# Tuning an antibody against a HicA family toxin

The target was a HicA family toxin from a type II toxin-antitoxin system in Methanomicrobiales. The binding site spanned one face of a helix, neighboring strands and an acidic loop.

Target sequence, possibly one domain of the protein: MKLPVISGRKMVKVLHRKGWTAIRQTGSHVIMQKDDVPDELSIPQHDKLKPGIVHQCIEIAGLTENDF

Starting antibody Fv: VH: EVQLQQSGAELVKPGASVKISCKASGYTFTNSDFNWVKQSRGKSLEWIGYINYRSGKTNYNQRFKGKATLTVDKSSSTAYIQLNSLTSEDSAVYYCARWSTPGGETTMYWGQGTSVTVSS VL: DIVMTQTTSSLSASLGDRVTISCRASQDIGLALNWYQQKPDGTVKLLLYYGSWLASGVPSRFSGSGSGTDYSLTISNLEPEDIATYYCQQFYSGPQTFGGGTKLEIK

A model of the two together, with the target as the first chain:
């Protein structure tokens, strides 16, 4: 899958639709958790997420092209 | 259904310590923050801190550092708050709460609250 | 610390009414805001999170709006079980903080 170009705010919405919830924020980062997933996701609220963060979200949350 | 069951009310003397338990049932804990909240009579809710159940990592409201100690027991699915050097200002109801996403839908489970009364 | 202000401490309304409860933050909190209901018996539950997302099992007559520093909870078609105190809470930065609460009474 090609890495999408996406904002932090839109990524939070994508993850929410996949059952993640925003539990706190640290500076510009929204911290998200999901039951049965050991990892937290830290999503910067930038207009354009760096590719590494997008890749991490895809891998940990099991995102597909249809989720974007 | 998921429940957070807290230990019973405490009546204690100034200077004592108490330890309140919050036992979770009905689901598997993998990565969850147990939050603790204080409410004094007639006042708003006050966040004490959280402890991550998996890692044991804590984050405290500065106002409660030295007063409160948060711990977890993974084998019993129980979170604890210990309150030290109690004064009348510590008299309050203490709640535990945690986020959950059962079936992908977000909610927050709250314990029933534990009343602590500090009297001379 | 971020101060959360609920200027209306008490509110009285009739069954079936629509009410709006306001919450103002001392700085921009970027939708990092939750709403809670506390019943008279002390029972607390989450109503809305991240500004306007409805918690599981909460009726759709509860809705949230706002951005920046100004946020609102709206309750449509008030029912007897809505007698409660409503708190906003920010999780944007520093210690999480709650508003002072708005007590709703039904005439």
């Amino acid at each position: 899958m090609k890495l999408p170009v996406i904002s932090g705010r839109k990524m939070v919405k994508v993850l929410h639709r996949k059952g993640w919830t925003a539990i706190r924020q640290t500076g510009s980062h929204v911290i998200m958790q999901k039951d049965d997933v050991p990892d937290e996701l830290s999503i910067p609220q930038h207009d354009k997420l760096k590719p590494g963060i997008v890749h991490q979200c895809i891998e940990i949350a099991g995102l597909t092209e249809n989720d974007f | 259904e998921v429940q957070l069951q807290q230990s019973g009310a405490e009546l204690v003397k100034p200077g004592a310590s108490v330890k309140i338990s919050c036992k979770a049932s009905g689901y598997t804990f993998t990565n969850s923050d147990f939050n603790w909240v204080k409410q004094s009579r007639g006042k708003s809710l006050e966040w004490i801190g959280y402890i991550n159940y998996r890692s044991g990592k804590t984050n405290y409201n500065q106002r409660f550092k030295g007063k409160a100690t948060l711990t977890v027991d993974k084998s019993s699915s129980t979170a604890y708050i210990q309150l030290n050097s109690l004064t009348s200002e510590d008299s309050a109801v203490y709640y535990c709460a945690r986020w959950s996403t059962p079936g992908g839908e977000t909610t927050m489970y709250w314990g029933q609250g534990t009343s602590v009364t500090v009297s001379s | 610390d971020i101060v959360m202000t609920q200027t209306t401490s008490s509110l009285s309304a009739s069954l079936g009414d629509r009410v709006t409860i306001s919450c103002r933050a001392s700085q921009d909190i970027g939708l990092a805001l939750n709403w809670y209901q506390q019943k008279p018996d002390g029972t607390v539950k989450l109503l809305l999170y991240y500004g306007s997302w409805l918690a599981s099992g909460v009726p759709s007559r509860f809705s949230g709006s706002g951005s920046g520093t100004d946020y609102s909870l709206t309750i449509s078609n008030l029912e007897p079980e809505d007698i409660a105190t409503y708190y906003c809470q920010q999780f944007y930065s520093g210690p999480q903080t709650f508003g002072g609460g708005t007590k709703l009474e039904i005439k």

HC and LC denote the antibody's heavy and light chains, and numbering runs sequentially along each chain. All structures and binding effects were computed, and none was checked by experiment. Each round mutated the best design so far, called the reference.

## Round 1: HC asparagine 31 to serine, LC tryptophan 53 to lysine, LC phenylalanine 91 to leucine

These mutations were predicted to weaken binding sharply. In the starting design, HC Asn31 hydrogen-bonded to the target's Pro38 backbone, LC Trp53 covered target Val12 and His16, and LC Phe91 lay against target Ile23 and Arg24. The variant could not be placed reliably, leaving its contacts unknown.

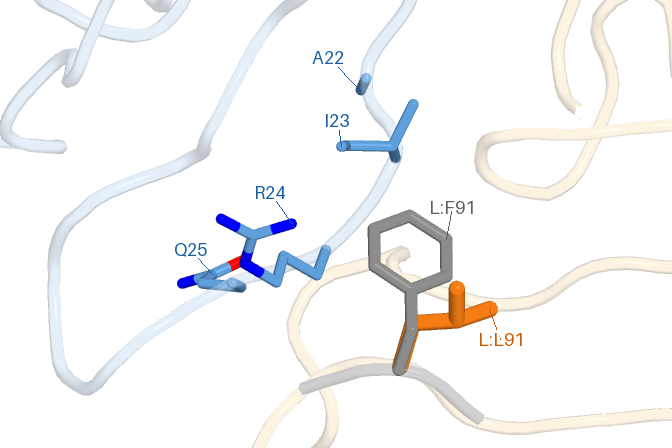
LC phenylalanine 91 (gray) to leucine (orange), overlaid on the reference pose beside target Ala22, Ile23, Arg24 and Gln25 (blue). The close-ups each come from a single predicted structure, whose polar contacts are dashed; some don't hold up in repeat predictions, and the text doesn't count them.

## Round 2: HC asparagine 31 to serine, LC tryptophan 53 to lysine

Predicted binding was reduced. HC Ser31 lost target Pro38, while LC Lys53 kept target His16 but lost Val12, plausibly because lysine offers less nonpolar surface. The steeper drop in round 1 suggested that LC Leu91 had added a cost in that background.

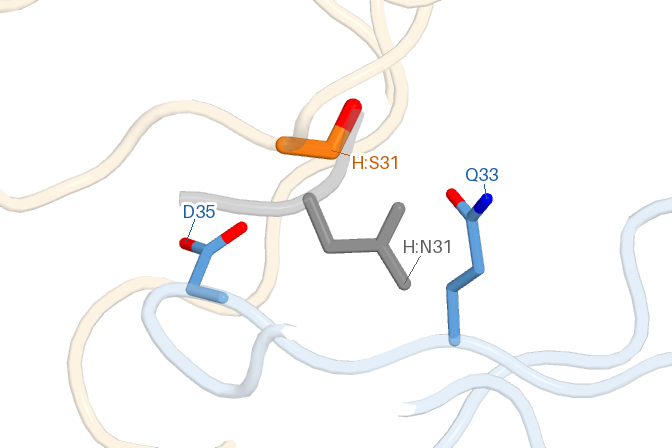
HC asparagine 31 to serine near target Gln33 and Asp35, with the old binder overlaid on the new pose.

## Round 3: HC threonine 30 to lysine, LC phenylalanine 91 to tyrosine

This pair was expected to hurt. HC Thr30 had only grazed target Asp36 and Val37, whereas LC Phe91 sat directly against the strand carrying target Ile23. Without a dependable model of the new complex, neither the added charge nor the added hydroxyl could be blamed.

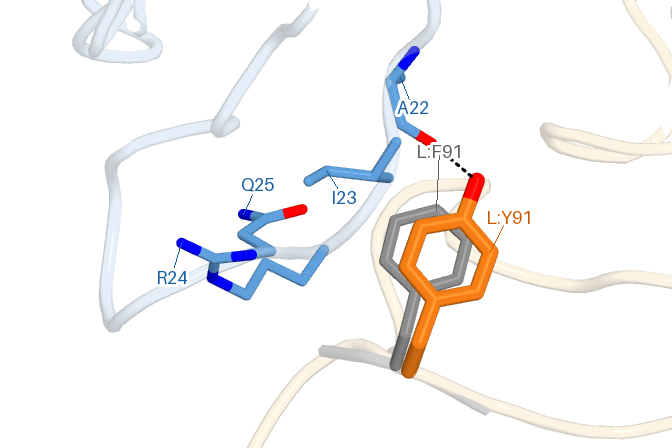
LC phenylalanine 91 to tyrosine beside target Ala22 through Gln25.

## Round 4: HC threonine 106 to glycine, LC tyrosine 50 to leucine, LC tyrosine 92 to aspartate

Predicted binding fell steeply. HC Thr106 had rested on target Thr21, LC Tyr50 on target Val12 and Ala22, and LC Tyr92 on target Gln25. Shrinking these side chains may have removed useful packing, though the new arrangement was uncertain.

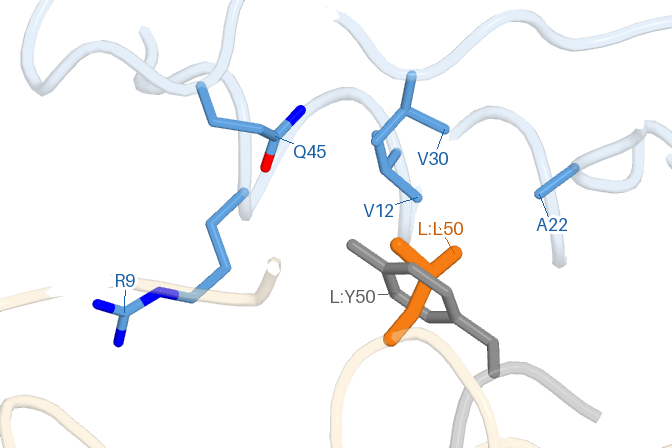
LC tyrosine 50 to leucine near target Arg9, Val12 and Ala22.

## Round 5: LC alanine 32 to methionine, LC tryptophan 53 to proline, LC phenylalanine 91 to isoleucine

The combination was predicted to boost binding greatly and became the reference. Where LC Ala32 had scarcely reached target Gln25, the long, flexible methionine settled against target Ala22, Arg24, Gln25 and Val30. LC Ile91 preserved the packing on target Ile23 and Arg24 and a backbone hydrogen bond to Gln25, while LC Pro53 made no lasting contact. Methionine filling spare room seemed the likeliest explanation, although it was not tested alone.

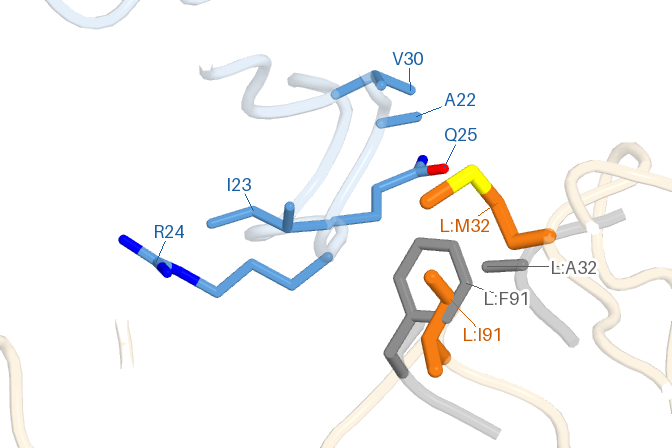
LC phenylalanine 91 to isoleucine and alanine 32 to methionine, with target Ala22 through Gln25 and Val30.

## Round 6: HC serine 32 to glutamate, HC threonine 106 to proline, LC tyrosine 50 to phenylalanine

These changes were expected to hurt badly, and no trustworthy pose emerged. HC Thr106 had hydrogen-bonded to target Thr21, and LC Tyr50 had leaned on target Val12 and His16. Proline lacks threonine's hydrogen-bond donors, and HC Glu32, replacing a serine near target Gln33, may have been repelled by the acidic loop.

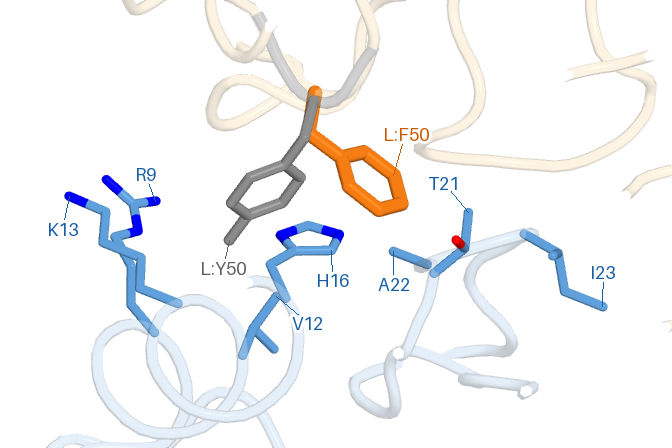
LC tyrosine 50 to phenylalanine, overlaid on the reference pose near target Val12, His16 and Ala22.

## Round 7: HC asparagine 31 to serine, HC threonine 101 to serine, LC isoleucine 91 to leucine

The trio was predicted to diminish binding. HC Ser31 again gave up target Pro38. LC Leu91 held its backbone bond to target Gln25 but stopped packing against Ile23 and Arg24. HC Ser101 kept the bonds to target Asp35 and traded packing on Gly19 for a hydrogen bond to its backbone, apparently too little to compensate.

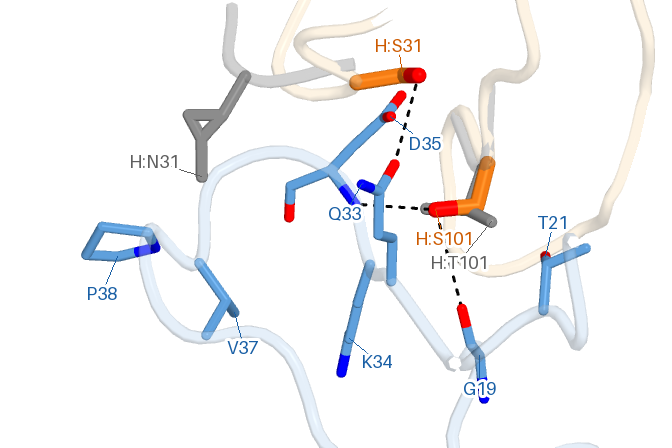
HC threonine 101 to serine and asparagine 31 to serine, with target Gly19, Asp35 and Pro38.

## Round 8: HC serine 32 to aspartate, LC leucine 31 to isoleucine, LC tyrosine 92 to lysine

Predicted binding was greatly reduced. LC Leu31 had only brushed target Arg9 and Lys13, so the likelier costs were removing LC Tyr92 from target Gln25 and placing another carboxylate near the acidic loop. The modeled complex was too uncertain to confirm either.

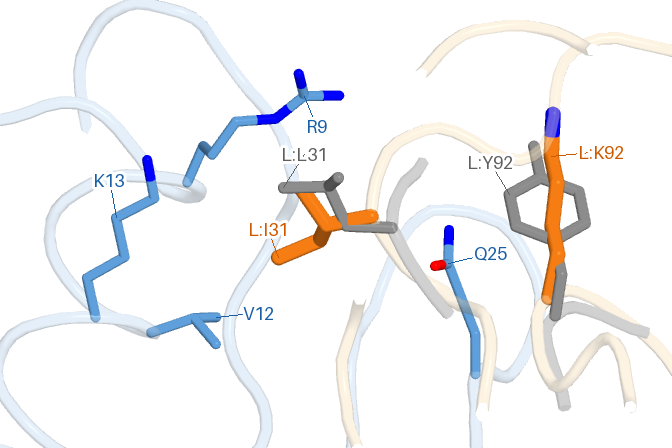
LC leucine 31 to isoleucine and tyrosine 92 to lysine, overlaid on the reference pose near target Arg9, Val12, Lys13 and Gln25.

## Round 9: HC asparagine 31 to leucine, HC serine 32 to alanine, LC tyrosine 50 to phenylalanine

This set was predicted to weaken binding. HC Leu31 exchanged target Pro38 for packing along Gln33, Lys34 and Asp35, and its backbone bonded to Asp35. HC Ala32 and LC Phe50 kept their predecessors' contacts. Nothing here clearly explained the decline.

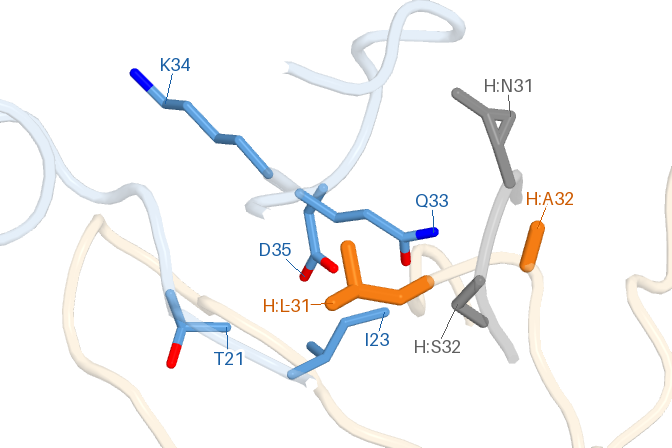
HC asparagine 31 to leucine and serine 32 to alanine near target Gln33 through Asp35, with the old binder overlaid on the new pose.

## Round 10: HC serine 32 to lysine, LC proline 53 to tryptophan

Predicted binding improved, and both mutations were carried forward. Unlike the short serine, HC Lys32 reached the backbone of target Lys34 and Val37 with hydrogen bonds and lay against Asp35. Its positive charge plausibly suited this acidic loop. The restored LC Trp53 covered target Lys13 and His16, so either change could have supplied the gain.

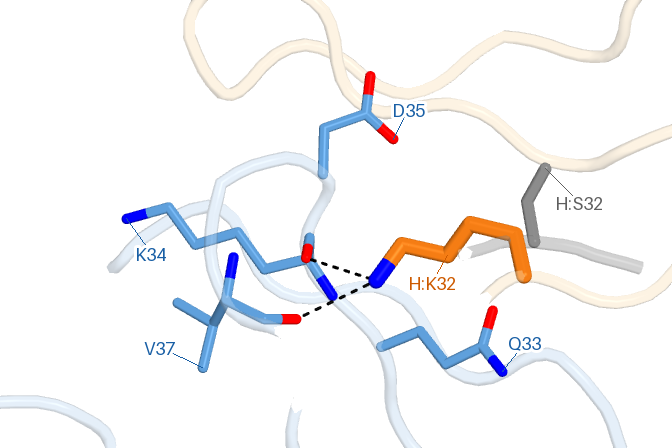
HC serine 32 to lysine beside target Gln33, Lys34, Asp35 and Val37.

## Round 11: HC aspartate 33 to tryptophan, LC tyrosine 49 to histidine

Together these were predicted to strengthen binding, giving a new reference. HC Asp33 had formed a salt bridge with target Arg24 and a hydrogen bond with Gln33, but sat close to the negative Glu40. Tryptophan packed against Arg24 and hydrogen-bonded to Glu40, so relief of repulsion may have outweighed the lost bridge. LC His49 lost tyrosine's bond to target His16, while LC Trp53 regained target Val12.

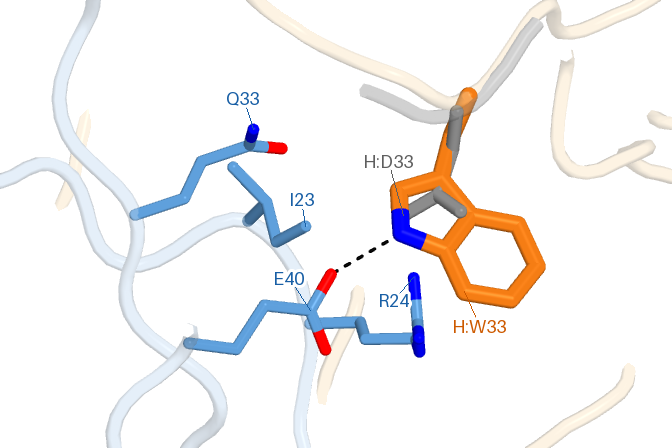
HC aspartate 33 to tryptophan among target Ile23, Arg24, Gln33 and Glu40.

## Round 12: HC serine 100 to glycine, LC isoleucine 91 to leucine

Predicted binding was essentially unchanged, and the reference stayed. HC Gly100 lost a hydrogen bond to target Asp35, and LC Leu91 let go of target Ile23 while retaining Arg24 and Gln25. New packing between LC Tyr50 and target Ala22 may have offset those losses.

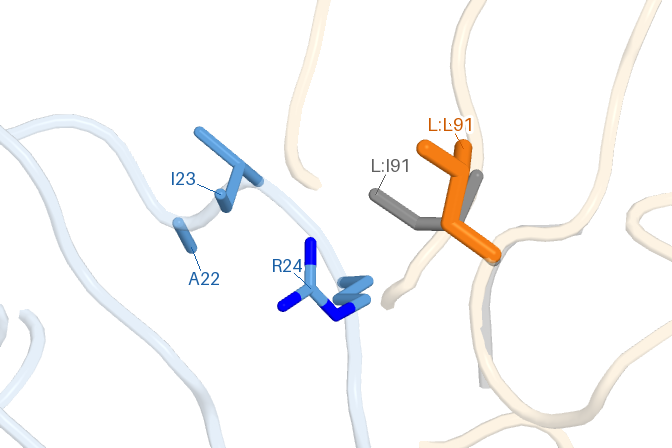
LC isoleucine 91 to leucine beside target Ala22, Ile23 and Arg24.

## Round 13: LC glycine 30 to leucine, LC tyrosine 50 to lysine

The pair was predicted to diminish binding severely. LC Leu30, like the glycine, hardly met the target. LC Lys50 touched target Ala22 instead of Val12, and LC Met32 lost its own contact with Ala22. A charged side chain probably suited this nonpolar patch less well than a ring.

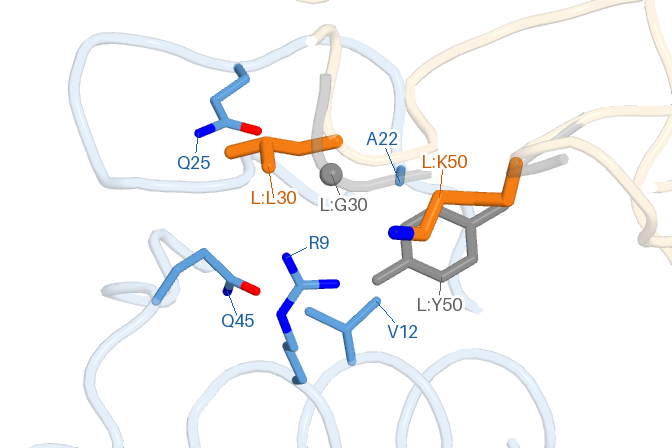
LC tyrosine 50 to lysine and glycine 30 to leucine, with target Arg9, Val12, Ala22 and Gln25.

## Round 14: HC tyrosine 27 to leucine, HC threonine 106 to asparagine

These mutations were expected to hurt. HC Leu27 lost a faint contact with target Asp36. HC Asn106 hydrogen-bonded to target His16 as well as Thr21, but no longer packed against Thr21, suggesting that threonine's close fit may have mattered more than an extra bond.

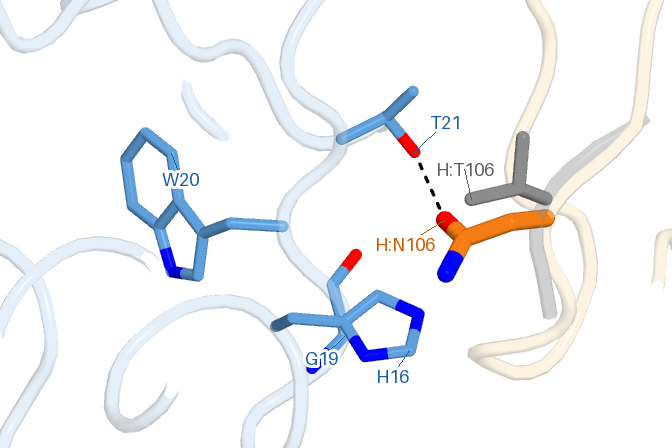
HC threonine 106 to asparagine near target His16, Gly19, Trp20 and Thr21.

## Round 15: HC asparagine 31 to glycine, LC methionine 32 to phenylalanine

Predicted binding dropped sharply. By now HC Asn31 only skimmed target Gln33, whereas LC Met32 remained nestled among target Ala22, Arg24, Gln25 and Val30. A rigid ring may not have fitted there, but no reliable pose was available to show it.

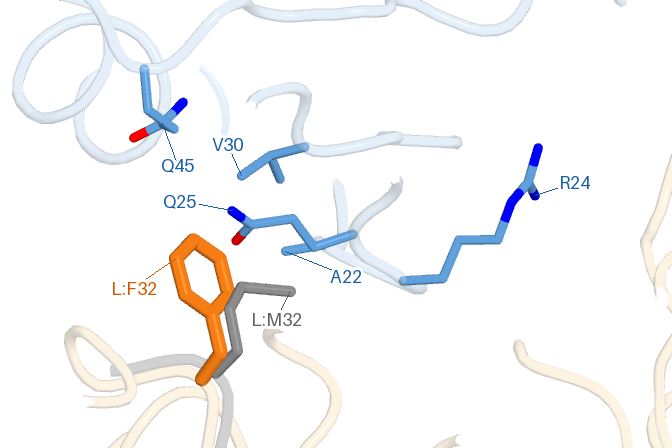
LC methionine 32 to phenylalanine beside target Ala22, Arg24, Gln25 and Val30.

## The final design

The round 11 design was the best overall, with predicted binding greatly improved over the start. It carried HC Lys32 and Trp33 with LC Met32, His49 and Ile91.

Final sequence: VH: EVQLQQSGAELVKPGASVKISCKASGYTFTNKWFNWVKQSRGKSLEWIGYINYRSGKTNYNQRFKGKATLTVDKSSSTAYIQLNSLTSEDSAVYYCARWSTPGGETTMYWGQGTSVTVSS VL: DIVMTQTTSSLSASLGDRVTISCRASQDIGLMLNWYQQKPDGTVKLLLHYGSWLASGVPSRFSGSGSGTDYSLTISNLEPEDIATYYCQQIYSGPQTFGGGTKLEIK

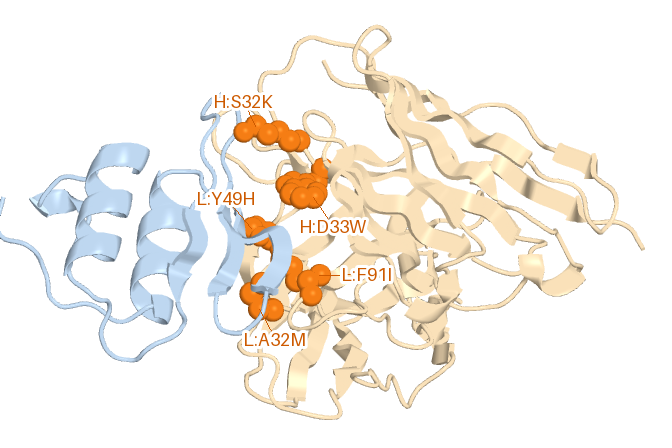
The final complex, with the target pale blue, the binder pale orange and side chains that differ from the start as orange spheres.

## What this target wants from a binder

On the target's strands, the predictions favored close packing: flexible methionine at LC 32, isoleucine at LC 91, LC Tyr92 against target Gln25, and HC Thr106 against target Thr21. The unmutated HC Trp99 and Tyr50 held target Ile23 and Arg24, respectively. Where target Arg24 and Glu40 placed opposite charges together, the preferred design offered a neutral tryptophan at HC 33.

Along the helix, the favored side chains were aromatic, LC Tyr50 and Trp53. At the acidic loop, HC Ser100 and Thr101 hydrogen-bonded to target Asp35. HC Lys32 accompanied a gain there, although its contacts were not prominent in the final model.

The predictions argued against acidic residues at HC 32, charge at LC 50 or 92, a bulky ring at LC 32, and replacing HC Asn31, HC Thr106 or LC Tyr50. Because these mutations came in combinations, each warning remained an inference.